# Fitting a nanobody to a ParE-like toxin

A surface that mixes hydrocarbon with charge asks two things of a binder: cover the nonpolar patches, and give polar groups partners as good as the water they lose. This site, on a ParE-like toxin domain-containing protein from Photobacterium, sets a helix bearing proline, isoleucine and leucine near a polar loop, with an arginine in each.

Target: MGRQIKIDQCNFERAFKKSLKSITQPISLRAQAIADDIRFNKVNPNKYDGKRLNINRNIITVKVGNRHRLLMTETNNEIIPWQCLTHKNYNKMYMRISHI

Starting nanobody: QVQLQESGGGLVQAGGSLRLSCAASGSFDSIDAMGWYRQAPGKQRELVAAILSDGSTNYANSVKGRFTISRDNAANTVYLQMNSLKPEDTAVYYCNVYTGPDFDDERGYWGQGTQVTVSS

Computed backbone of the complex, before any changes:
């Protein structure tokens, strides 16, 4: 039980770091700063207008600029970053999750 | 398409100040980030300061406390107030305006560059 949660968290963190590599620095630095504030300083995501997805209430999204979204996941009372996506790529991911 | 008008560079003695300006005009929906990069001879271009649409700012560690970035949203203009200049700040400064990825993670629009030279 605890081992699987830690493995999943590591996979989410790896995906987050990978997603930042293709993003211009002002946006990626802001995404990282928000993620750190929520995760390590335990700031409520509402400070950043964070929204939980209706299809999965454990997923929290935060707008970063006008064209990006930071996705975080809550597991075992920890909120950890998962990805920072363009708005276009976020919509693609959402559509795949939301069975058409 | 976006046009950038840069101004404010030049030669200044160490300890002096300069103010860089960059105005964005043209056809764009919105600006997500504006800022300044610099490149000294033989070095890679580095981020100096950026300001995002939500008002948040980033600064390189080497300029924190000395440089201040600000934005006039009505004029789509970004300013870099550079105080307590050091010879190490000598570089070509490039304005960058990021309007977002239209197809992929494009890096936005770049100015032509403005020389800043700080003499001892």
């Amino acid at each position: 039980m605890g081992r699987q949660i830690k493995i999943d968290q590591c996979n989410f963190e790896r995906a987050f770091k990978k997603s930042l590599k293709s993003i211009t620095q002002p946006i990626s630095l802001r995404a990282q700063a928000i993620a750190d504030d929520i995760r390590f300083n335990k700031v409520n995501p509402n400070k950043y207008d964070g929204k939980r997805l209706n299809i999965n209430r454990n997923i929290i999204t935060v707008k970063v600029g006008n064209r990006h979204r930071l996705l975080m996941t809550e597991t075992n009372n920890e909120i950890i970053p998962w990805q920072c996506l363009t708005h276009k790529n976020y919509n693609k991911m959402y559509m795949r999750i939301s069975h058409i | 398409q976006v046009q950038l008008q840069e101004s404010g560079g030049g030669l200044v003695q160490a300890g002096g100040s300069l103010r860089l300006s960059c105005a964005a005009s043209g056809s764009f929906d919105s600006i997500d980030a504006m800022g300044w990069y610099r490149q000294a001879p033989g070095k890679q271009r580095e981020l100096v300061a950026a300001i995002l649409s939500d008002g948040s700012t980033n600064y390189a560690n080497s300029v924190k406390g000395r440089f201040t970035i600000s934005r006039d949203n009505a004029a789509n203009t970004v300013y870099l107030q550079m105080n307590s200049l050091k010879p190490e700040d000598t570089a070509v400064y490039y304005c960058n305006v990021y309007t977002g990825p239209d197809f992929d993670d494009e890096r936005g629009y770049w100015g032509q560059g403005t020389q800043v030279t700080v003499s001892s």

Structures and outcomes here are all computer predictions of binding, with nothing measured. Numbering is sequential along each chain, without an antibody scheme. Replaced residues belong to the nanobody and their contact partners to the target. Each design is compared with the parent, the best so far.

## 1. Position 105

The first design has serine in place of Asp105, a CDR3 residue that grazes target Ser22. It ranks higher and becomes the parent. The serine makes no lasting contact, but nanobody Asp32 gains a salt bridge to target Arg67, so the benefit may be indirect.

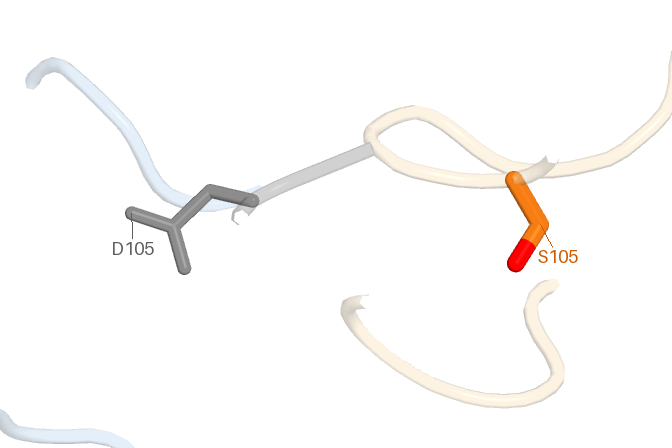
Serine in place of Asp105, with the old binder laid onto the new pose, old side chain gray and new orange; target residues, blue in close-ups, are too distant to appear. Throughout, dashed lines are the polar contacts of just the one model drawn; the text follows the consensus of the predictions, so the two can differ.

## 2. Positions 30, 31, 32 and 56

Next come proline in place of Ser30, valine in place of Ile31, glutamate in place of Asp32 and arginine in place of Ser56. The original CDR1 trio meets the target's Gly65–Arg67 loop, Ile31 only lightly, while Ser56 in CDR2 hydrogen-bonds to Arg30.

Binding is predicted to be severely impaired, and no reliable complex emerges. Proline has no hydroxyl to offer and arginine would face another positive charge, but neither can be singled out.

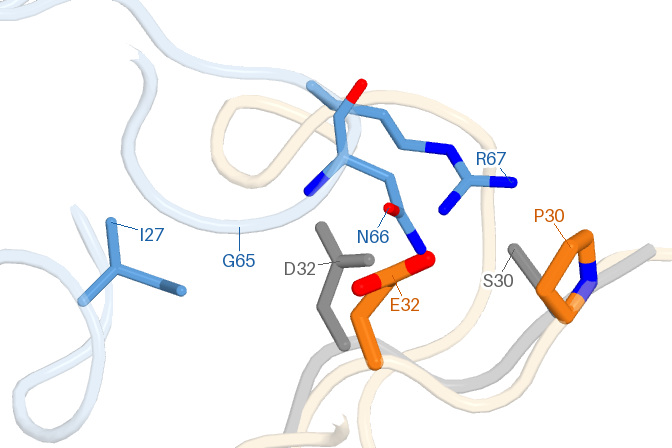
Glutamate at 32 and proline at 30, laid onto the parent's pose near target Gly65, Asn66 and Arg67.

## 3. Position 32

This design has asparagine in place of Asp32, which lies against target Gly65 and Asn66, hydrogen-bonds to Asn66 and its backbone, and pairs with Arg67. It ranks far lower, with no dependable pose. Asparagine keeps the size but loses the charge and turns an acceptor into a donor, which suggests that the carboxylate matters.

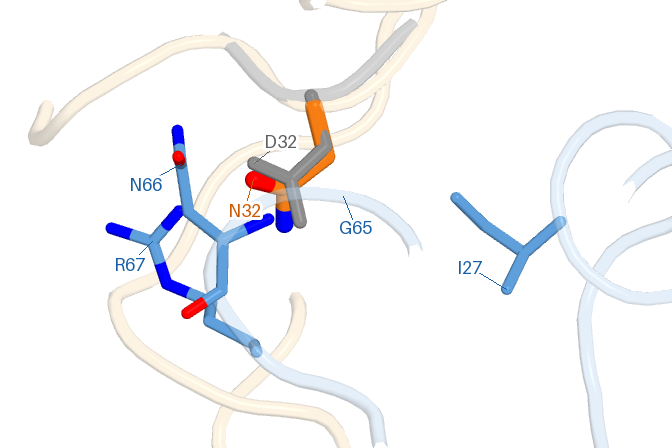
Asparagine at 32, laid onto the parent's pose beside target Asn66 and Arg67.

## 4. Positions 58, 98, 105 and 107

Here we have tyrosine in place of Asn58, leucine in place of Tyr98, glutamine in place of Ser105 and serine in place of Arg107. Asn58 touches target Leu29, and Tyr98 covers Thr24, Ile27 and His68. Ser105 has no regular partner, while Arg107 rests on Ser22 and Thr24 and hydrogen-bonds to the backbone of Lys21 and Ile23.

The combination outperforms the parent in silico, and all four replacements are carried forward. Tyr58 stays on Leu29, Leu98 meets Thr24 and Pro26, Gln105 brushes Ser22, and Ser107 lets go. Nanobody Gly100 gains a backbone hydrogen bond to target Arg67, and nanobody Phe103 settles against Thr24 and Arg67, although nanobody Ala33 and Leu52 leave Pro26. Better nonpolar fit and a reseated CDR3 plausibly outweigh the losses, but the credit belongs to the set.

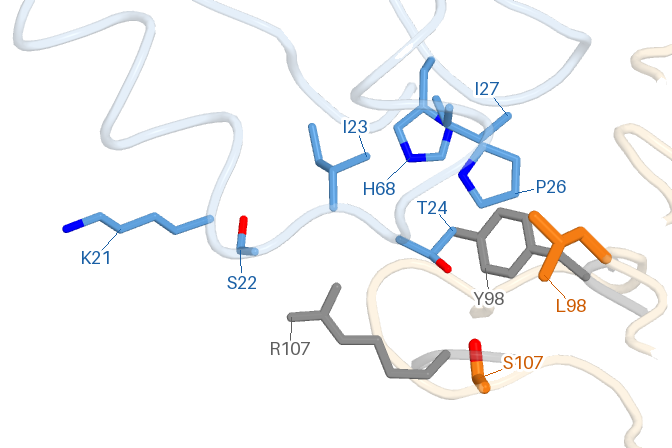
Leucine at 98 and serine at 107, with target Lys21 through Thr24, Pro26, Ile27 and His68.

## 5. Positions 30, 31, 52 and 54

The replacements are threonine in place of Ser30, asparagine in place of Ile31, methionine in place of Leu52 and glutamate in place of Asp54. Ser30 hydrogen-bonds to target Asn66 and Arg67, and Ile31 skims Asn66. Leu52 leans on Arg30, with which Asp54 forms a salt bridge.

Together they are predicted to be highly damaging, leaving the pose uncertain. Most are conservative, so shape may matter as much as chemical class here.

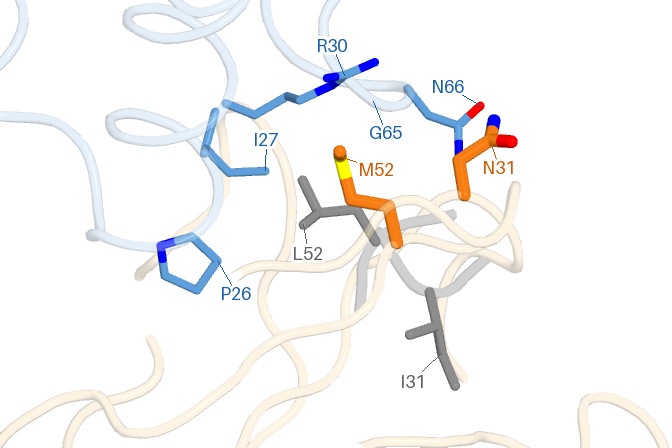
Methionine at 52 and asparagine at 31, laid onto the parent's pose near target Arg30 and Asn66.

## 6. Positions 52, 56, 98 and 100

Now there is isoleucine in place of both Leu52 and Leu98, glycine in place of Ser56 and phenylalanine in place of Gly100. Leu52 and Ser56 contact target Arg30, Leu98 touches Thr24 and Pro26, and the Gly100 backbone bonds to Arg67.

The design underperforms badly in silico and finds no convincing placement. A lost hydroxyl, altered branching or a ring crowding CDR3 could each contribute.

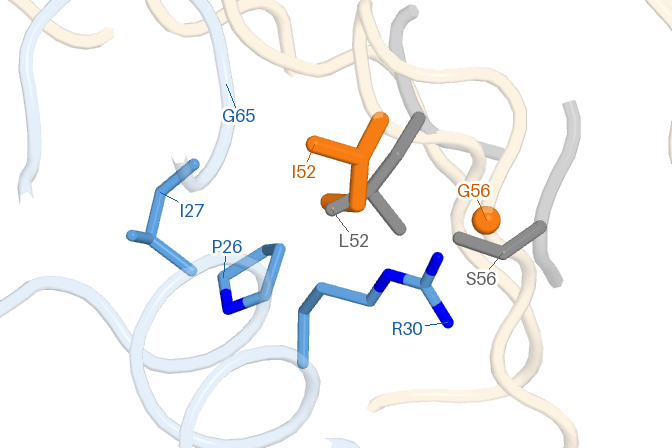
Isoleucine at 52 and glycine at 56, with target Pro26, Ile27 and Arg30.

## 7. Position 98

With arginine in place of Leu98, the side chain lying on target Thr24 and Pro26 changes alone. The design ranks much lower. The nanobody adopts a different pose, with Arg98 hydrogen-bonding to Asn91 and touching Tyr94 and Met95. The original, largely nonpolar patch probably cannot compensate a buried charge.

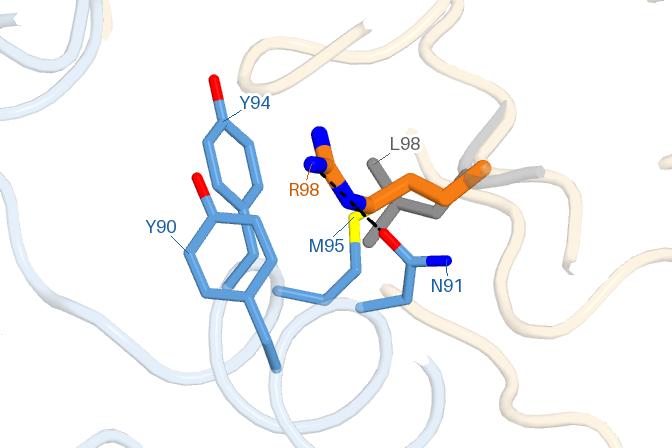
Arginine at 98 near target Asn91, Tyr94 and Met95, with the old binder laid onto the new pose.

## 8. Positions 32, 53, 98 and 99

This design combines tyrosine in place of Asp32, glycine in place of Ser53, arginine in place of Leu98 and isoleucine in place of Thr99. Asp32 grips the target's Gly65–Arg67 loop, which Ser53 and Thr99 only skirt, and Leu98 covers Thr24 and Pro26.

The predicted damage is heavy, and the complex is poorly defined. Losing the carboxylate or adding Arg98 might suffice, so we learn little about positions 53 and 99.

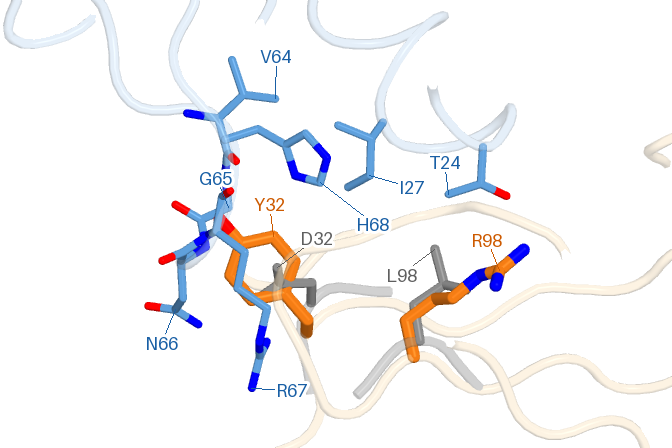
Tyrosine at 32 and arginine at 98, laid onto the parent's pose near target Thr24, Asn66 and Arg67.

## 9. Position 99

Valine in place of Thr99 exchanges a hydroxyl for a methyl at a residue in slight contact with target Arg67. This is predicted to impair binding. Valine keeps the same faint contact, so the interface does not explain the loss; perhaps the hydroxyl supports CDR3 itself.

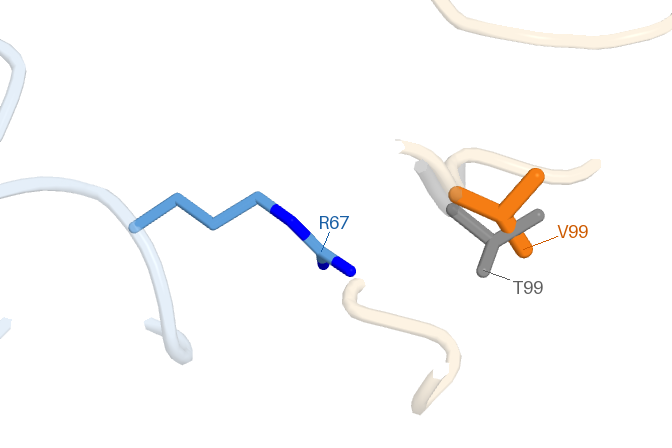
Valine at 99 beside target Arg67.

## 10. Positions 50, 58, 99 and 101

Here the nanobody has tryptophan in place of Ala50, lysine in place of Tyr58, tyrosine in place of Thr99 and leucine in place of Pro101. Ala50 sits on target Pro26 and Tyr58 on Leu29, while Thr99 and Pro101 graze Arg67.

It ranks far below the parent, without a trustworthy pose. Tryptophan may overfill the space at Pro26, though the other replacements could be as costly.

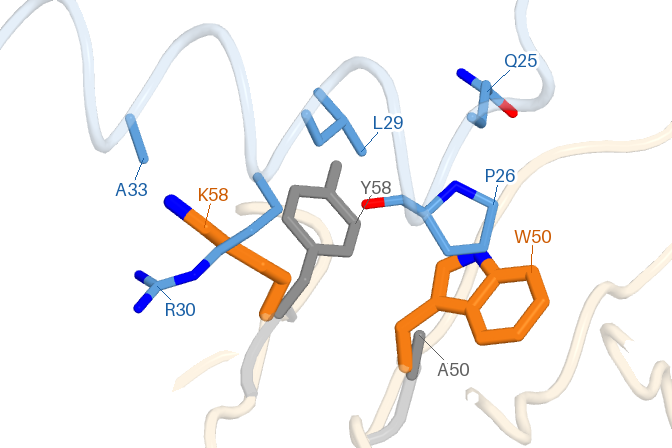
Tryptophan at 50 and lysine at 58, laid onto the parent's pose near target Pro26 and Leu29.

## 11. Position 32

Glutamate in place of Asp32 lengthens the side chain that bonds to target Asn66 and Arg67 by a methylene. Binding is predicted to suffer greatly, and the pose becomes unreliable. Charge alone seems insufficient: read with design 3, this suggests the loop needs a carboxylate at aspartate's reach.

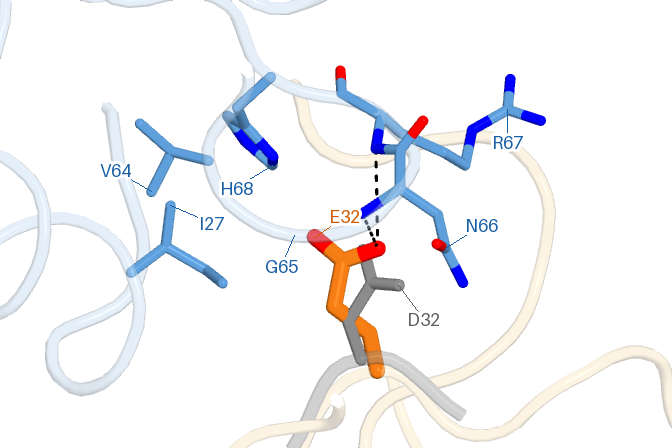
Glutamate at 32, with target Gly65, Asn66 and Arg67.

## 12. Position 105

Aspartate in place of Gln105, which brushes target Ser22, restores the starting residue. The replacement is predicted to be tolerated, ranking about level, and the parent stays. Asp105 has no persistent partner. The gain in design 1 therefore probably depended on its context, rather than on a general penalty for negative charge here.

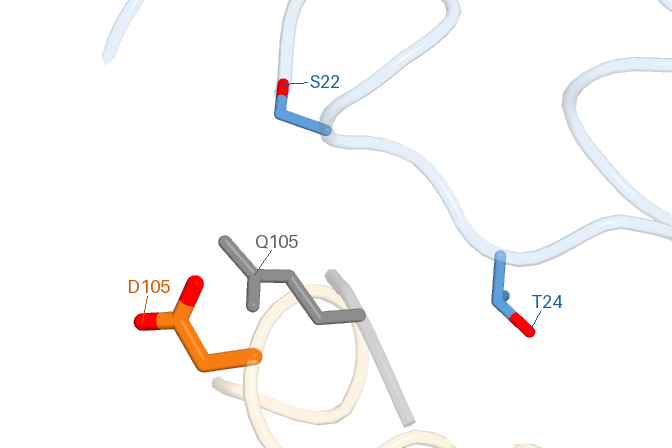
Aspartate at 105, with target Ser22 and Thr24.

## 13. Positions 32, 100, 101 and 105

We now have serine in place of Asp32, leucine in place of Gly100, isoleucine in place of Pro101 and aspartate in place of Gln105. The first three all meet target Arg67, by salt bridge, backbone hydrogen bond and light touch respectively; Gln105 skims Ser22.

The design underperforms by a wide margin in silico, with no credible docking. Asp105 was tolerated alone, so suspicion falls on the changes around Arg67.

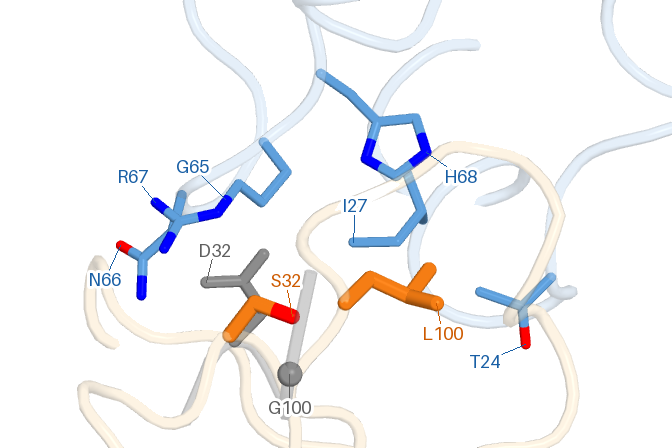
Serine at 32 and leucine at 100, with target Asn66, Arg67 and His68.

## 14. Position 29

Tyrosine in place of Asp29 alters a CDR1 residue that paired with target Arg67 at the start but only grazes it in the parent. The ranking hardly moves, and the parent is kept. Tyrosine's contact is equally slight, suggesting that this position is now peripheral.

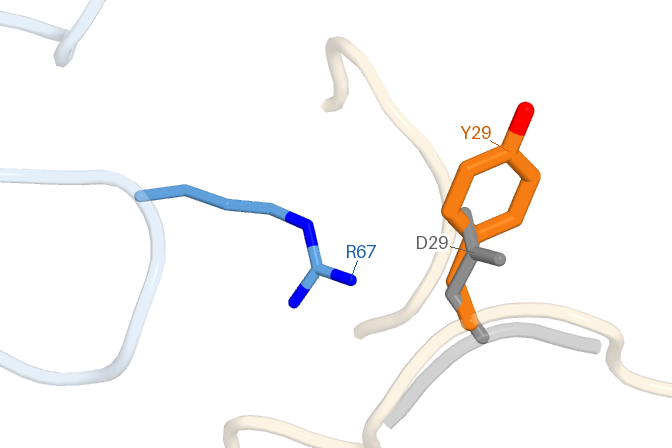
Tyrosine at 29 beside target Arg67.

## 15. Positions 32, 56, 100 and 104

This design has glutamate in place of Asp32, glycine in place of Ser56, and asparagine in place of both Gly100 and Asp104. Asp32 bonds to target Asn66 and Arg67, Ser56 to Arg30, and Gly100 to Arg67. Asp104 lightly touches Ser22 through Thr24, His68 and Thr86.

It ranks lower, though a pose survives. Glu32 hydrogen-bonds to the Asn66 and Arg67 backbone but makes no salt bridge, Asn100 merely rests on Arg67, Gly56 scarcely reaches Arg30, and Asn104 disengages. Nanobody Ser30 loses its hydrogen bonds too. New contacts to the target helix, including a hydrogen bond from nanobody Tyr37 to Gln25, apparently fall short of compensating. Why glutamate fares less badly here than alone is unclear.

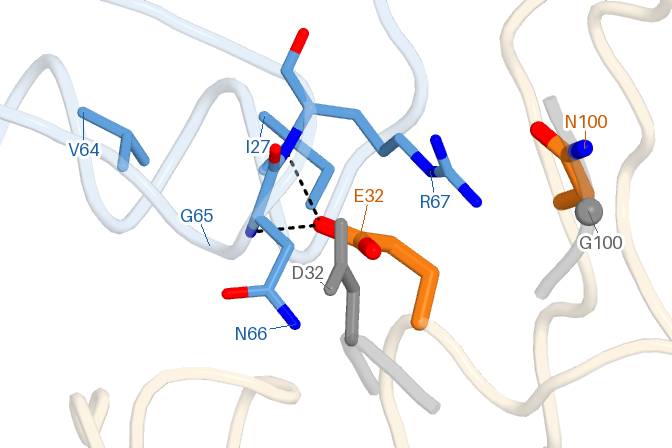
Glutamate at 32 and asparagine at 100, with target Gly65, Asn66 and Arg67.

## 16. Position 104

Tyrosine in place of Asp104 puts a ring where the aspartate skims target Ser22 through Thr24, His68 and Thr86. It is predicted to impair binding. The tyrosine contacts only Thr86, so a small acid may fit this edge better, although its faint contacts leave the reason uncertain.

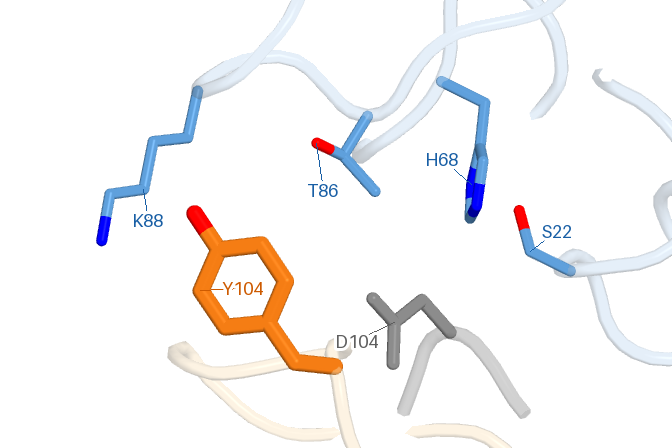
Tyrosine at 104, with target Ser22, His68, Thr86 and Lys88.

## What the target wants

The overall best is design 4, carrying Tyr58, Leu98, Gln105 and Ser107. It ranks far above the start, with moderate confidence in its predicted interface.

Final nanobody: QVQLQESGGGLVQAGGSLRLSCAASGSFDSIDAMGWYRQAPGKQRELVAAILSDGSTYYANSVKGRFTISRDNAANTVYLQMNSLKPEDTAVYYCNVLTGPDFDQESGYWGQGTQVTVSS

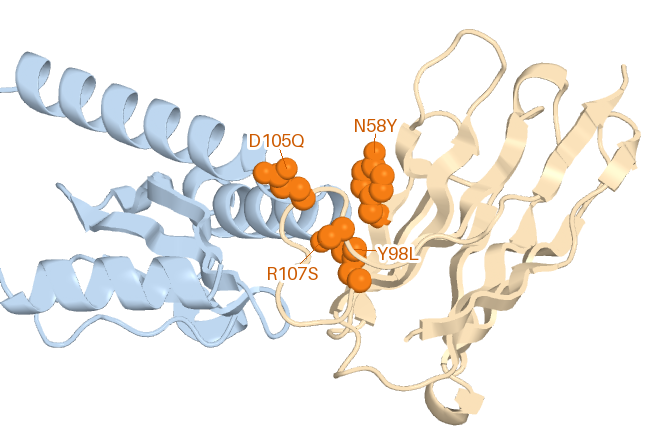
The whole final complex, target pale blue and nanobody pale orange, with side chains that differ from the start as orange spheres.

Most clearly, the predictions favor aspartate at nanobody position 32, with both the charge and the length to engage target Asn66 and Arg67. Nanobody Ser30, Gly100 and Phe103 complete the hold on that loop. Target Arg30 is met by an acid at 54, a hydroxyl at 56 and leucine at 52, though none of these was tested alone.

Along the target's Thr24–Leu29 stretch, the favored surface is mostly nonpolar: nanobody Leu47, Ala50 and Leu98 around Pro26, and Tyr58 on Leu29. Positions 29 and 105 allow some latitude. The predictions argue against replacing Asp32, putting arginine at 98, or treating light contacts as dispensable, since both valine at 99 and tyrosine at 104 rank lower.